# Engineering a nanobody against a Chitinophaga immunity protein

The target was immunity protein 50 of a polymorphic toxin system from Chitinophaga.

Target sequence: MSKEIIDKINSITKGLHFFEFSVLSYKKGILEIAGSKDMIYYRNIKIIFRDVYAIIGTLEWKIIPDELCVDVIPYEDAKDLTSGYWFYSDLSVFKFNCDDTLPTYIIAKTIELEEQLLAQYELE

Starting nanobody, numbered sequentially along the chain: DVQLVESGGGLVQAGGSLRVSCAASGRTFSTHAMGWFRQAPGKEREFVAAITGLYGLTYYADSVKGRFTISRDSAKNTVYLQMNSLKPEDTAVYYCAAMSDRLISLLPRRDAYDYWGQGTQVTVSS

The predicted pose of the binder on its target:
Amino acid sequence: MSKEIIDKINSITKGLHFFEFSVLSYKKGILEIAGSKDMIYYRNIKIIFRDVYAIIGTLEWKIIPDELCVDVIPYEDAKDLTSGYWFYSDLSVFKFNCDDTLPTYIIAKTIELEEQLLAQYELE
Amino acid sequence: DVQLVESGGGLVQAGGSLRVSCAASGRTFSTHAMGWFRQAPGKEREFVAAITGLYGLTYYADSVKGRFTISRDSAKNTVYLQMNSLKPEDTAVYYCAAMSDRLISLLPRRDAYDYWGQGTQVTVSS
Repeated sequence: MSKEIIDKINSITKGLHFFEFSVLSYKKGILEIAGSKDMIYYRNIKIIFRDVYAIIGTLEWKIIPDELCVDVIPYEDAKDLTSGYWFYSDLSVFKFNCDDTLPTYIIAKTIELEEQLLAQYELE
Repeated sequence: DVQLVESGGGLVQAGGSLRVSCAASGRTFSTHAMGWFRQAPGKEREFVAAITGLYGLTYYADSVKGRFTISRDSAKNTVYLQMNSLKPEDTAVYYCAAMSDRLISLLPRRDAYDYWGQGTQVTVSS
């Protein structure tokens, strides 16, 4: 399921020159991230991570045009980030490629995607 | 007074193709996810395919990937299932369904669907 969700997120951002992500909330191991073509006016998707162990990076970022916006990294490739931590085998490292900054990593058990078309002022 | 009406079922030879359609009446489902489930005699109703309303994202059961294609025409409130390379194992009653929830992980879950059609029979002979 995680790979299919990642593929769907990447399909939504494919071909876009601009798309922005912002952390909405973290509560009881659940992290919600908004994605939008125009964060002032809209929210296009919500990404939901469950059983979140760590967030490494920024709370807002933009896609890199013509690159995948998110991927799952093999455990071997994440050692620089995870050195000194214990992980259960059911955690994944989700990497967001970020324009003009270092990548943002979410270490969690699952990723989910919710489609949205809400005016930003309706979210408050 | 919301109805989903399937059509296009019938008898087809193994290796053949068939297209089933689902028309929604009483309401517009342009923002709702639409799905196809099937039930063979003596078996549980199983997920086949779904398409989301907002971005047209598709999801398929492993048993039909590469052979079936789901699509929708939002102007007609209609969803289609193009079934190619049909096998006798595809013989079932095919049900159209719709849900208001937009969470992608729910697409294969039967209990997430709020509306159901009465089904159309697809029979694949060898």

All structures and changes in binding were predicted by computer, and none was measured in the laboratory.

## Position 105 and its companions in CDR2 and CDR3

The variant changing binder serine 105 to isoleucine was predicted to associate with the target less readily than the starting design, which served as the reference until improved upon. Ser105 had only grazed target Glu112, and with Ile105 the binder could not be placed reliably. A branched hydrocarbon may have been a poor match for this polar spot.

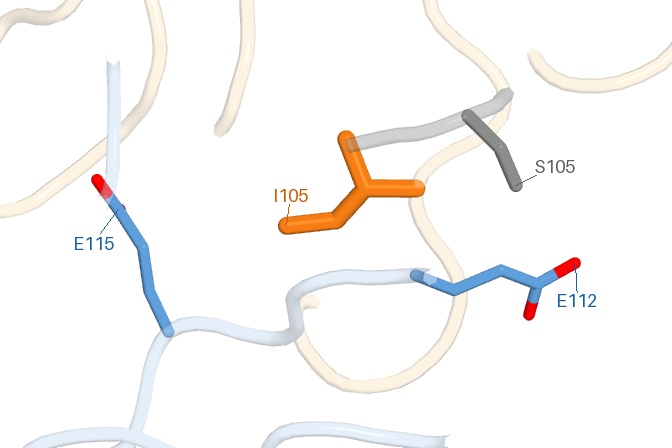
Serine 105 to isoleucine, overlaid on the reference pose near target Glu112 and Glu115, with the old side chain gray, the new one orange and target residues blue. Each close-up shows one of several predicted models, with close polar atoms joined by dashes; the text goes by what most predictions agree on, which may be fewer bonds.

The next variant changed threonine 52 to isoleucine, tyrosine 59 to aspartate and serine 105 to asparagine, and its predicted binding was far weaker than the reference's. Binder Thr52 had hydrogen-bonded to target Glu115, and Tyr59 had rested against target Glu4. No dependable complex emerged. Losing the threonine hydroxyl and placing an acid beside Glu4 were both plausible costs.

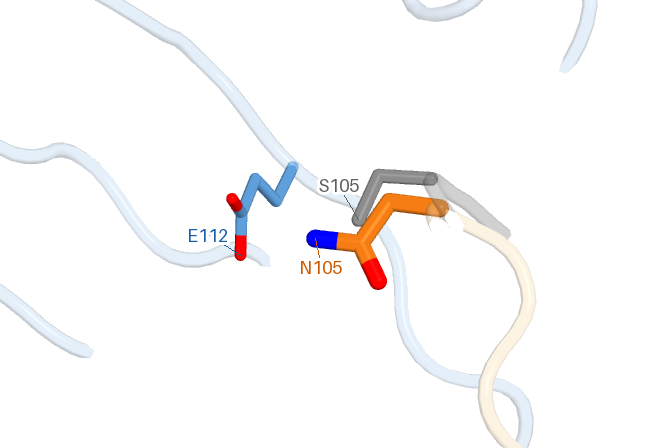
Serine 105 to asparagine, overlaid on the reference pose beside target Glu112.

When arginine 102 was changed to tyrosine, leucine 103 to tyrosine and serine 105 to lysine, computed binding went down sharply. Binder Arg102 had paired its backbone with that of target Glu115, while Leu103 lay against target Glu114. The new arrangement was uncertain, although adjacent aromatic rings might have disturbed the loop's fit along this target strand.

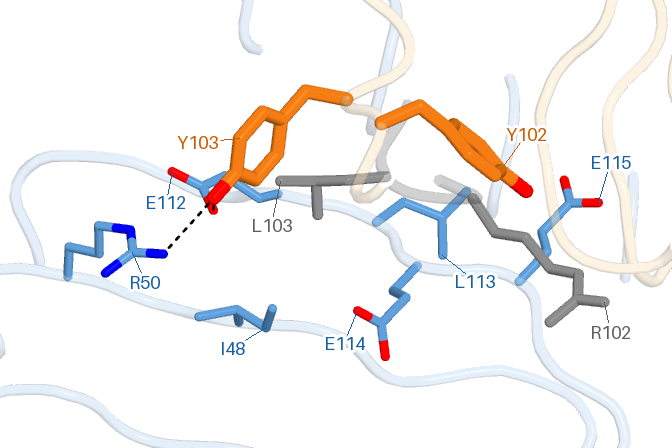
Leucine 103 to tyrosine and arginine 102 to tyrosine, with target Ile48, Arg50 and Glu112 through Glu115.

Serine 105 to asparagine alone was predicted to enhance affinity. Where serine had hardly reached the target, Asn105 packed against target Ile5 and Glu112 and hydrogen-bonded to the backbone of Ile111 and Leu113. An amide can both donate and accept hydrogen bonds, which probably suited the exposed edge of the strand. This variant became the reference, and it suggested that the earlier loss with Asn105 had involved the swaps at 52 or 59.

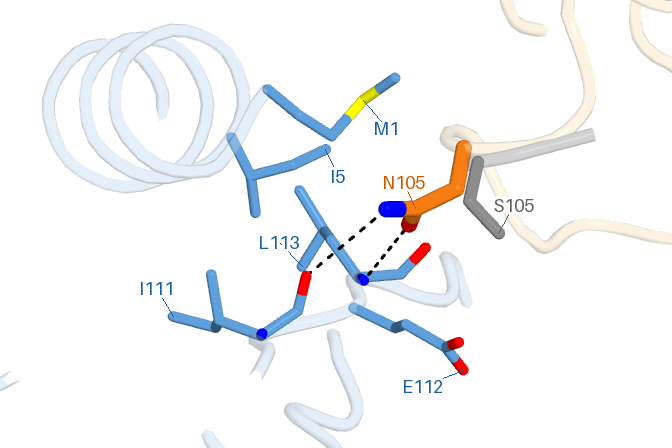
Serine 105 to asparagine, with target Ile5, Ile111, Glu112 and Leu113.

## CDR2 around position 55

With tyrosine 55 changed to arginine, the binder was expected to associate far less readily than the reference. Tyr55 had packed against target Ile12, Asn44 and Glu115 and hydrogen-bonded to Asn44. Arg55 gave no trustworthy pose despite the nearby acid, suggesting that this partly hydrophobic site favored a ring over a flexible cation.

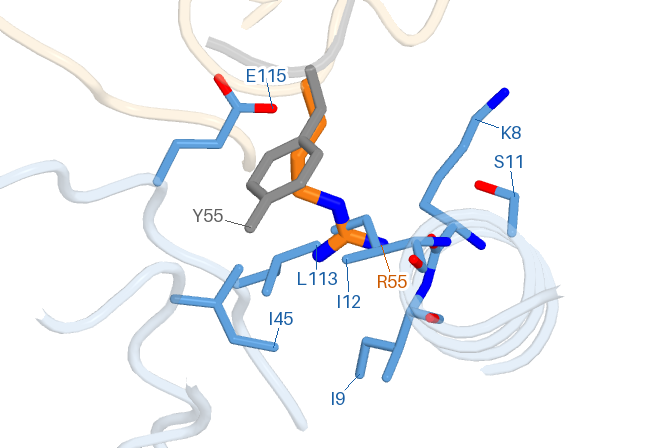
Tyrosine 55 to arginine, overlaid on the reference pose near target Ile12, Ile45 and Glu115.

For the variant combining glycine 53 to alanine, tyrosine 55 to leucine and leucine 57 to histidine, modelled binding was much weaker. In the reference, Gly53 had skimmed target Glu115, and Leu57 had packed against target Lys8 and shared Ile12 with Tyr55. The variant's placement was unresolved. Poorer hydrophobic cover of Ile12 was one possible cause, but the swaps could not be separated.

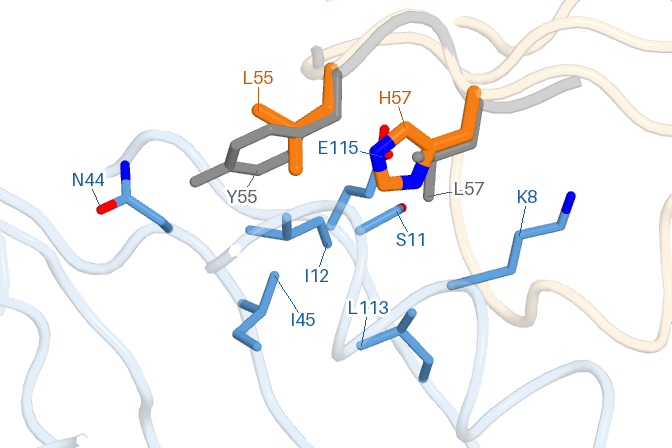
Tyrosine 55 to leucine and leucine 57 to histidine, overlaid on the reference pose near target Lys8, Ile12 and Asn44.

When tyrosine 55 was changed to phenylalanine, predicted binding stayed about flat. The hydrogen bond to target Asn44 disappeared, but the ring kept its packing partners and also reached target Arg43 and Ile45. The binder backbone gained hydrogen bonds from Phe55 to target Glu115 and from Leu54 to target Arg43. The hydroxyl therefore appeared dispensable, although the reference retained Tyr55.

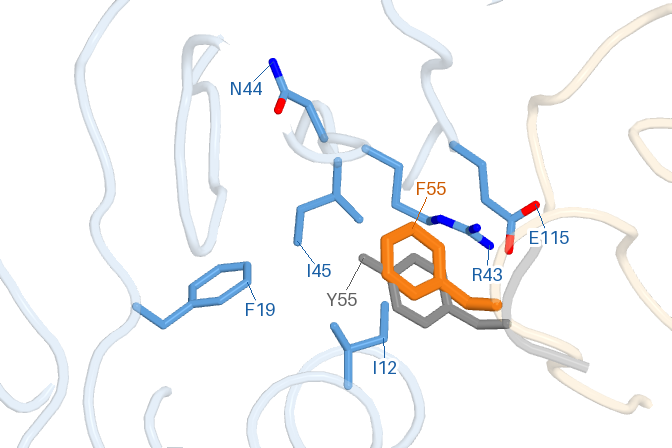
Tyrosine 55 to phenylalanine, with target Ile12, Arg43, Asn44, Ile45 and Glu115.

## Where both loops meet target Glu115

Tyrosine 55 to arginine, tyrosine 59 to arginine and arginine 102 to leucine were together predicted to reduce affinity greatly. They replaced the side chains lying against target Ile12, Glu4 and Glu115, respectively, and left no credible pose. Because Arg55 had been damaging alone, the result said little about the other swaps.

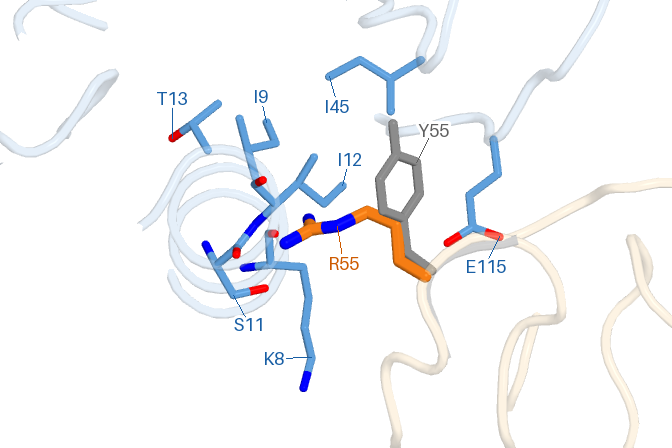
Tyrosine 55 to arginine, overlaid on the reference pose near target Lys8, Ile12, Ile45 and Glu115.

A variant carrying leucine 54 to isoleucine, tyrosine 59 to arginine and leucine 103 to aspartate was computed to associate far less readily. Binder Leu54 had lain along target Glu115, Gln116 and Leu117, Tyr59 had hydrogen-bonded to target Glu4, and Leu103 had packed against target Glu112 and Glu114. The new contacts could not be established, but an aspartate between those glutamates would probably have been repelled.

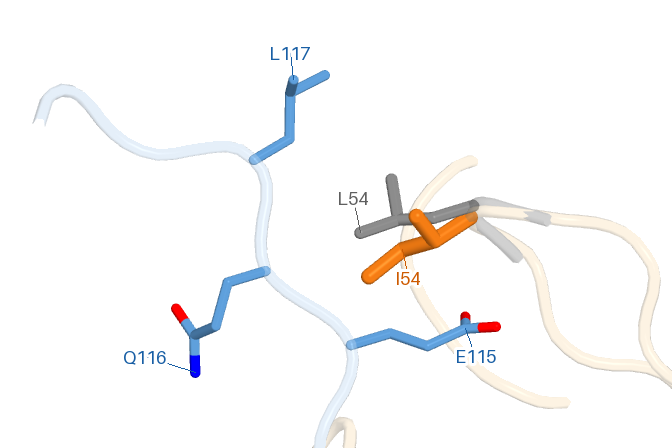
Leucine 54 to isoleucine, overlaid on the reference pose beside target Glu115, Gln116 and Leu117.

Arginine 102 to isoleucine was assessed by itself, and its predicted binding was far weaker than the reference's. Arg102 had both packed against target Glu115 and bonded to its backbone, whereas Ile102 yielded no reliable complex. Isoleucine has the same backbone groups, so the side chain seemed to matter, perhaps because a long, positively charged residue suited this acidic strand.

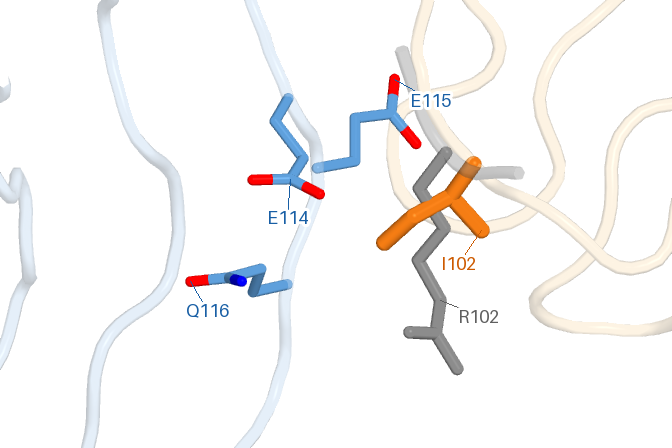
Arginine 102 to isoleucine, with target Glu114, Glu115 and Gln116.

When glycine 53 to alanine, leucine 54 to phenylalanine and tyrosine 55 to phenylalanine were applied together, modelled binding went up. Ala53, like glycine, only brushed target Glu115. Phe54 kept the backbone hydrogen bond to target Glu115 and the packing against Glu115 and Leu117, but lost Gln116. Phe55 again gave up the bond to target Asn44 while gaining Ile45 and a backbone bond to Glu115.

Since Phe55 alone had been neutral, the gain presumably involved Ala53, Phe54 or the combination, though the contacts did not show how. All three swaps entered the reference.

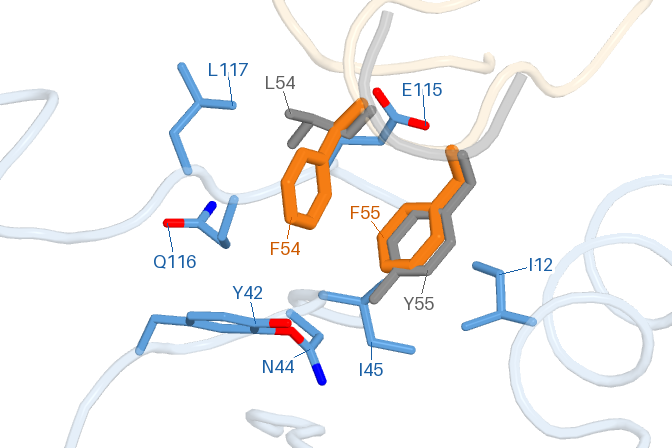
Tyrosine 55 to phenylalanine and leucine 54 to phenylalanine, with target Ile12, Asn44, Ile45, Glu115 and Leu117.

## The rim and the center of the interface

Tyrosine 59 to serine, aspartate 101 to asparagine and isoleucine 104 to valine were jointly predicted to enhance affinity. Tyr59 had by then packed against target Glu4 and Lys8, whereas Ser59 scarcely reached Lys8. Val104 lost isoleucine's contact with target Ile5 but kept Lys8, Leu113 and the backbone pairing with Leu113.

Asn101 made no lasting contact, yet the swap removed a negative charge close to target Glu114. Relief of that repulsion was a reasonable explanation, although no variant isolated it. This design became the reference.

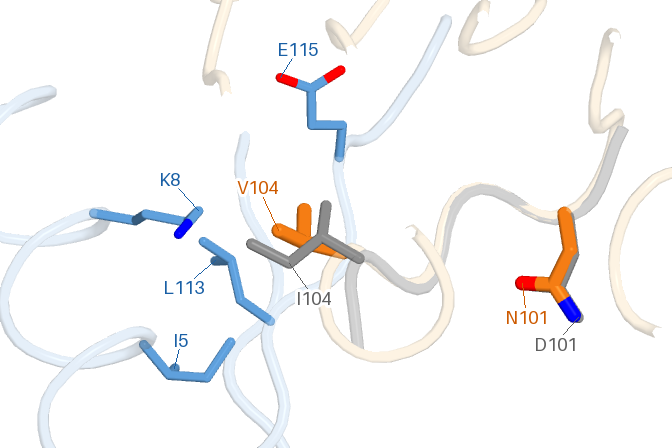
Isoleucine 104 to valine and aspartate 101 to asparagine, with target Ile5, Lys8, Leu113 and Glu115.

Returning phenylalanine 54 to leucine, phenylalanine 55 to tyrosine and asparagine 105 to serine gave a binder expected to associate far less readily. In the reference, Phe54 had spread across target Arg43, Glu115, Gln116 and Leu117, Phe55 had reached target Ile45, and Asn105 had bonded to the strand backbone. Without them no convincing pose formed, implying that the newer swaps could not stand in for this group.

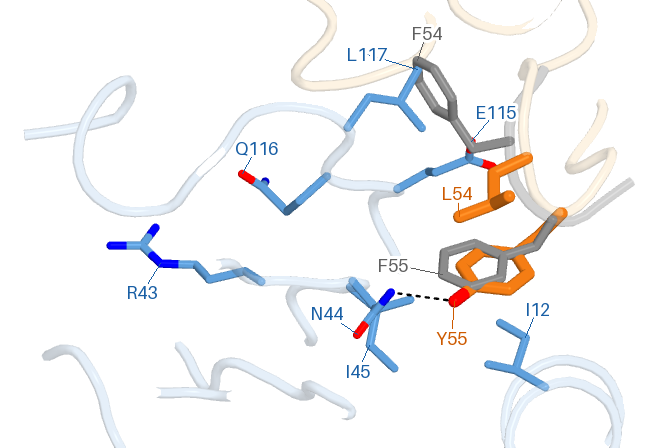
Phenylalanine 55 to tyrosine and phenylalanine 54 to leucine, with target Ile12, Arg43, Ile45, Glu115 and Leu117.

For threonine 31 to isoleucine, in CDR1, computed binding was weaker than the reference's. Neither residue held a steady contact with the target, although binder Phe54 lost its packing against target Gln116. Any effect was probably indirect, and the contacts at position 31 did not explain it.

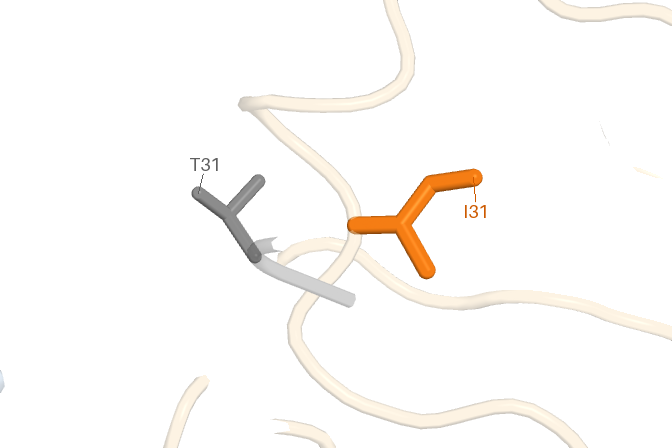
Threonine 31 to isoleucine, with the reference binder overlaid on the new pose and no target residue near enough to draw.

## CDR3 along the target strand, with neighboring CDR2

When phenylalanine 55 was changed to tyrosine, leucine 57 to isoleucine and arginine 102 to tyrosine, predicted binding fell steeply. Tyr55 exchanged packing against target Asn44 for a hydrogen bond to the backbone of Arg43, and Ile57 kept leucine's partners, target Lys8 and Ile12. Tyr102 hydrogen-bonded to target Glu115, but the pairing between their backbones was gone, as was the packing of binder Thr52 against Glu115. A poorer fit around this glutamate may have been responsible.

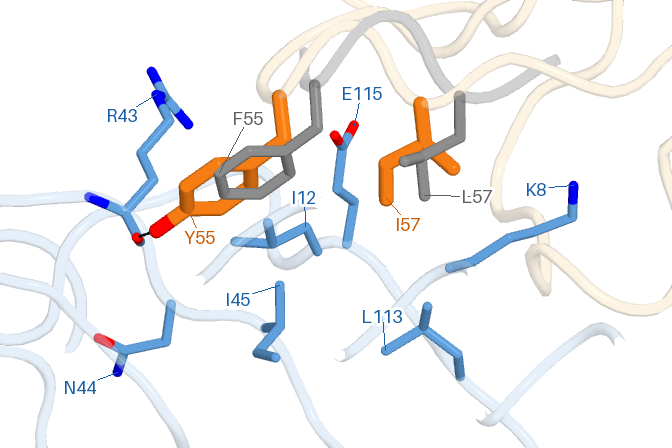
Phenylalanine 55 to tyrosine and leucine 57 to isoleucine, with target Lys8, Ile12, Arg43, Asn44 and Glu115.

Threonine 52 to valine, leucine 103 to isoleucine and valine 104 to serine were predicted to reduce affinity severely. Valine lacked the hydroxyl that Thr52 had offered target Glu115, isoleucine altered the shape facing target Glu112 and Glu114, and serine removed hydrocarbon that had lain against target Lys8 and Leu113. The binder could not be positioned with confidence, and any of these changes might have contributed.

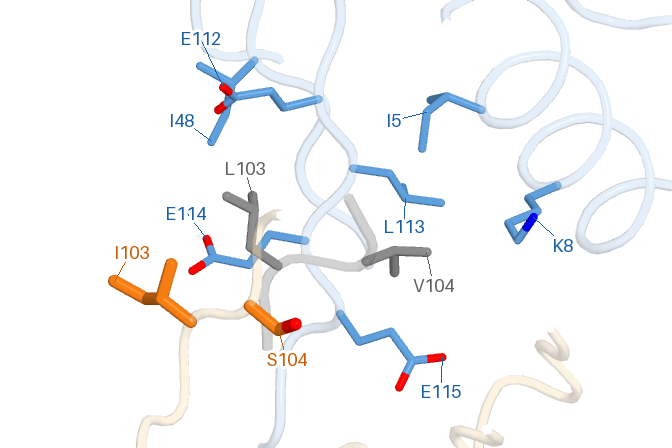
Valine 104 to serine and leucine 103 to isoleucine, overlaid on the reference pose near target Lys8, Glu112, Leu113 and Glu114.

The variant with serine 59 to asparagine, arginine 102 to glycine and leucine 103 to phenylalanine was modelled to associate less readily than the reference. Asn59 lost serine's faint contact with target Lys8. Gly102 retained the backbone pairing with target Glu115 but no longer packed against it, and Phe103 kept target Glu114 while losing Glu112.

Elsewhere, binder Ala53 gained a backbone hydrogen bond to Glu115, but Thr52 stopped packing there, and Phe54 lost target Gln116 and Leu117. The thinner packing apparently outweighed the new bond, and the reference was kept.

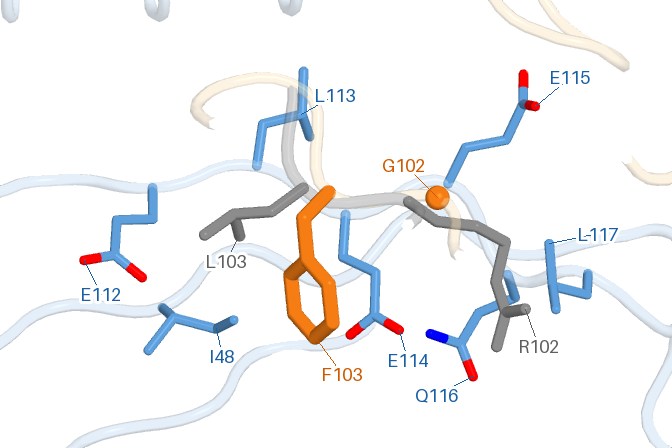
Arginine 102 to glycine and leucine 103 to phenylalanine, with target Ile48 and Glu112 through Leu117.

## The whole interface

The best design overall carried Ala53, Phe54, Phe55, Ser59, Asn101, Val104 and Asn105. Its predicted binding was far stronger than that of the starting nanobody, although confidence in the modelled interface was only moderate.

Final sequence: DVQLVESGGGLVQAGGSLRVSCAASGRTFSTHAMGWFRQAPGKEREFVAAITAFFGLTSYADSVKGRFTISRDSAKNTVYLQMNSLKPEDTAVYYCAAMSNRLVNLLPRRDAYDYWGQGTQVTVSS

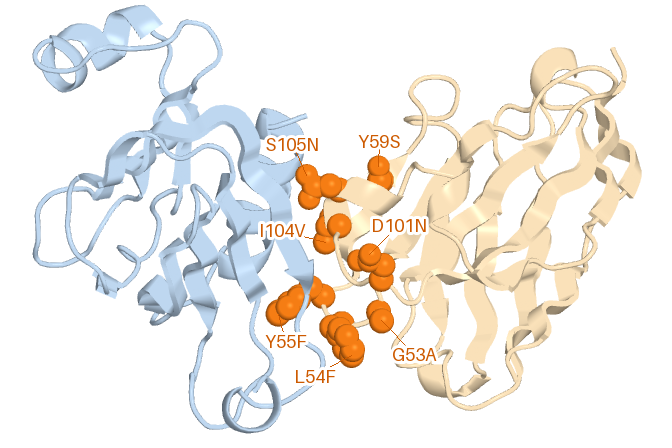
The final complex, with the target pale blue, the binder pale orange and side chains that differ from the start as orange spheres.

The predictions favored a binder whose CDR3 ran along the target strand from Ile111 to Glu115. This meant arginine at 102 and an aliphatic residue at 104, each pairing with the target backbone, leucine at 103 against the glutamate side chains, and asparagine at 105 bonding to the strand edge. Asn105 was the only gain traced to a single swap.

In CDR2, they favored a neutral aromatic ring at 55 beside target Ile12. On evidence from combined swaps alone, they also favored a hydroxyl at 52 for target Glu115, phenylalanine at 54 over target Leu117, and leucine at 57 against the target helix. Position 59 did not appear to need a large side chain.

The predictions disfavored arginine at 55 and isoleucine at 31, 102 or 105, each tested alone. More tentatively, they argued against any replacement of Arg102, and against acidic residues at binder positions 101 and 103, which faced a strand already rich in negative charge.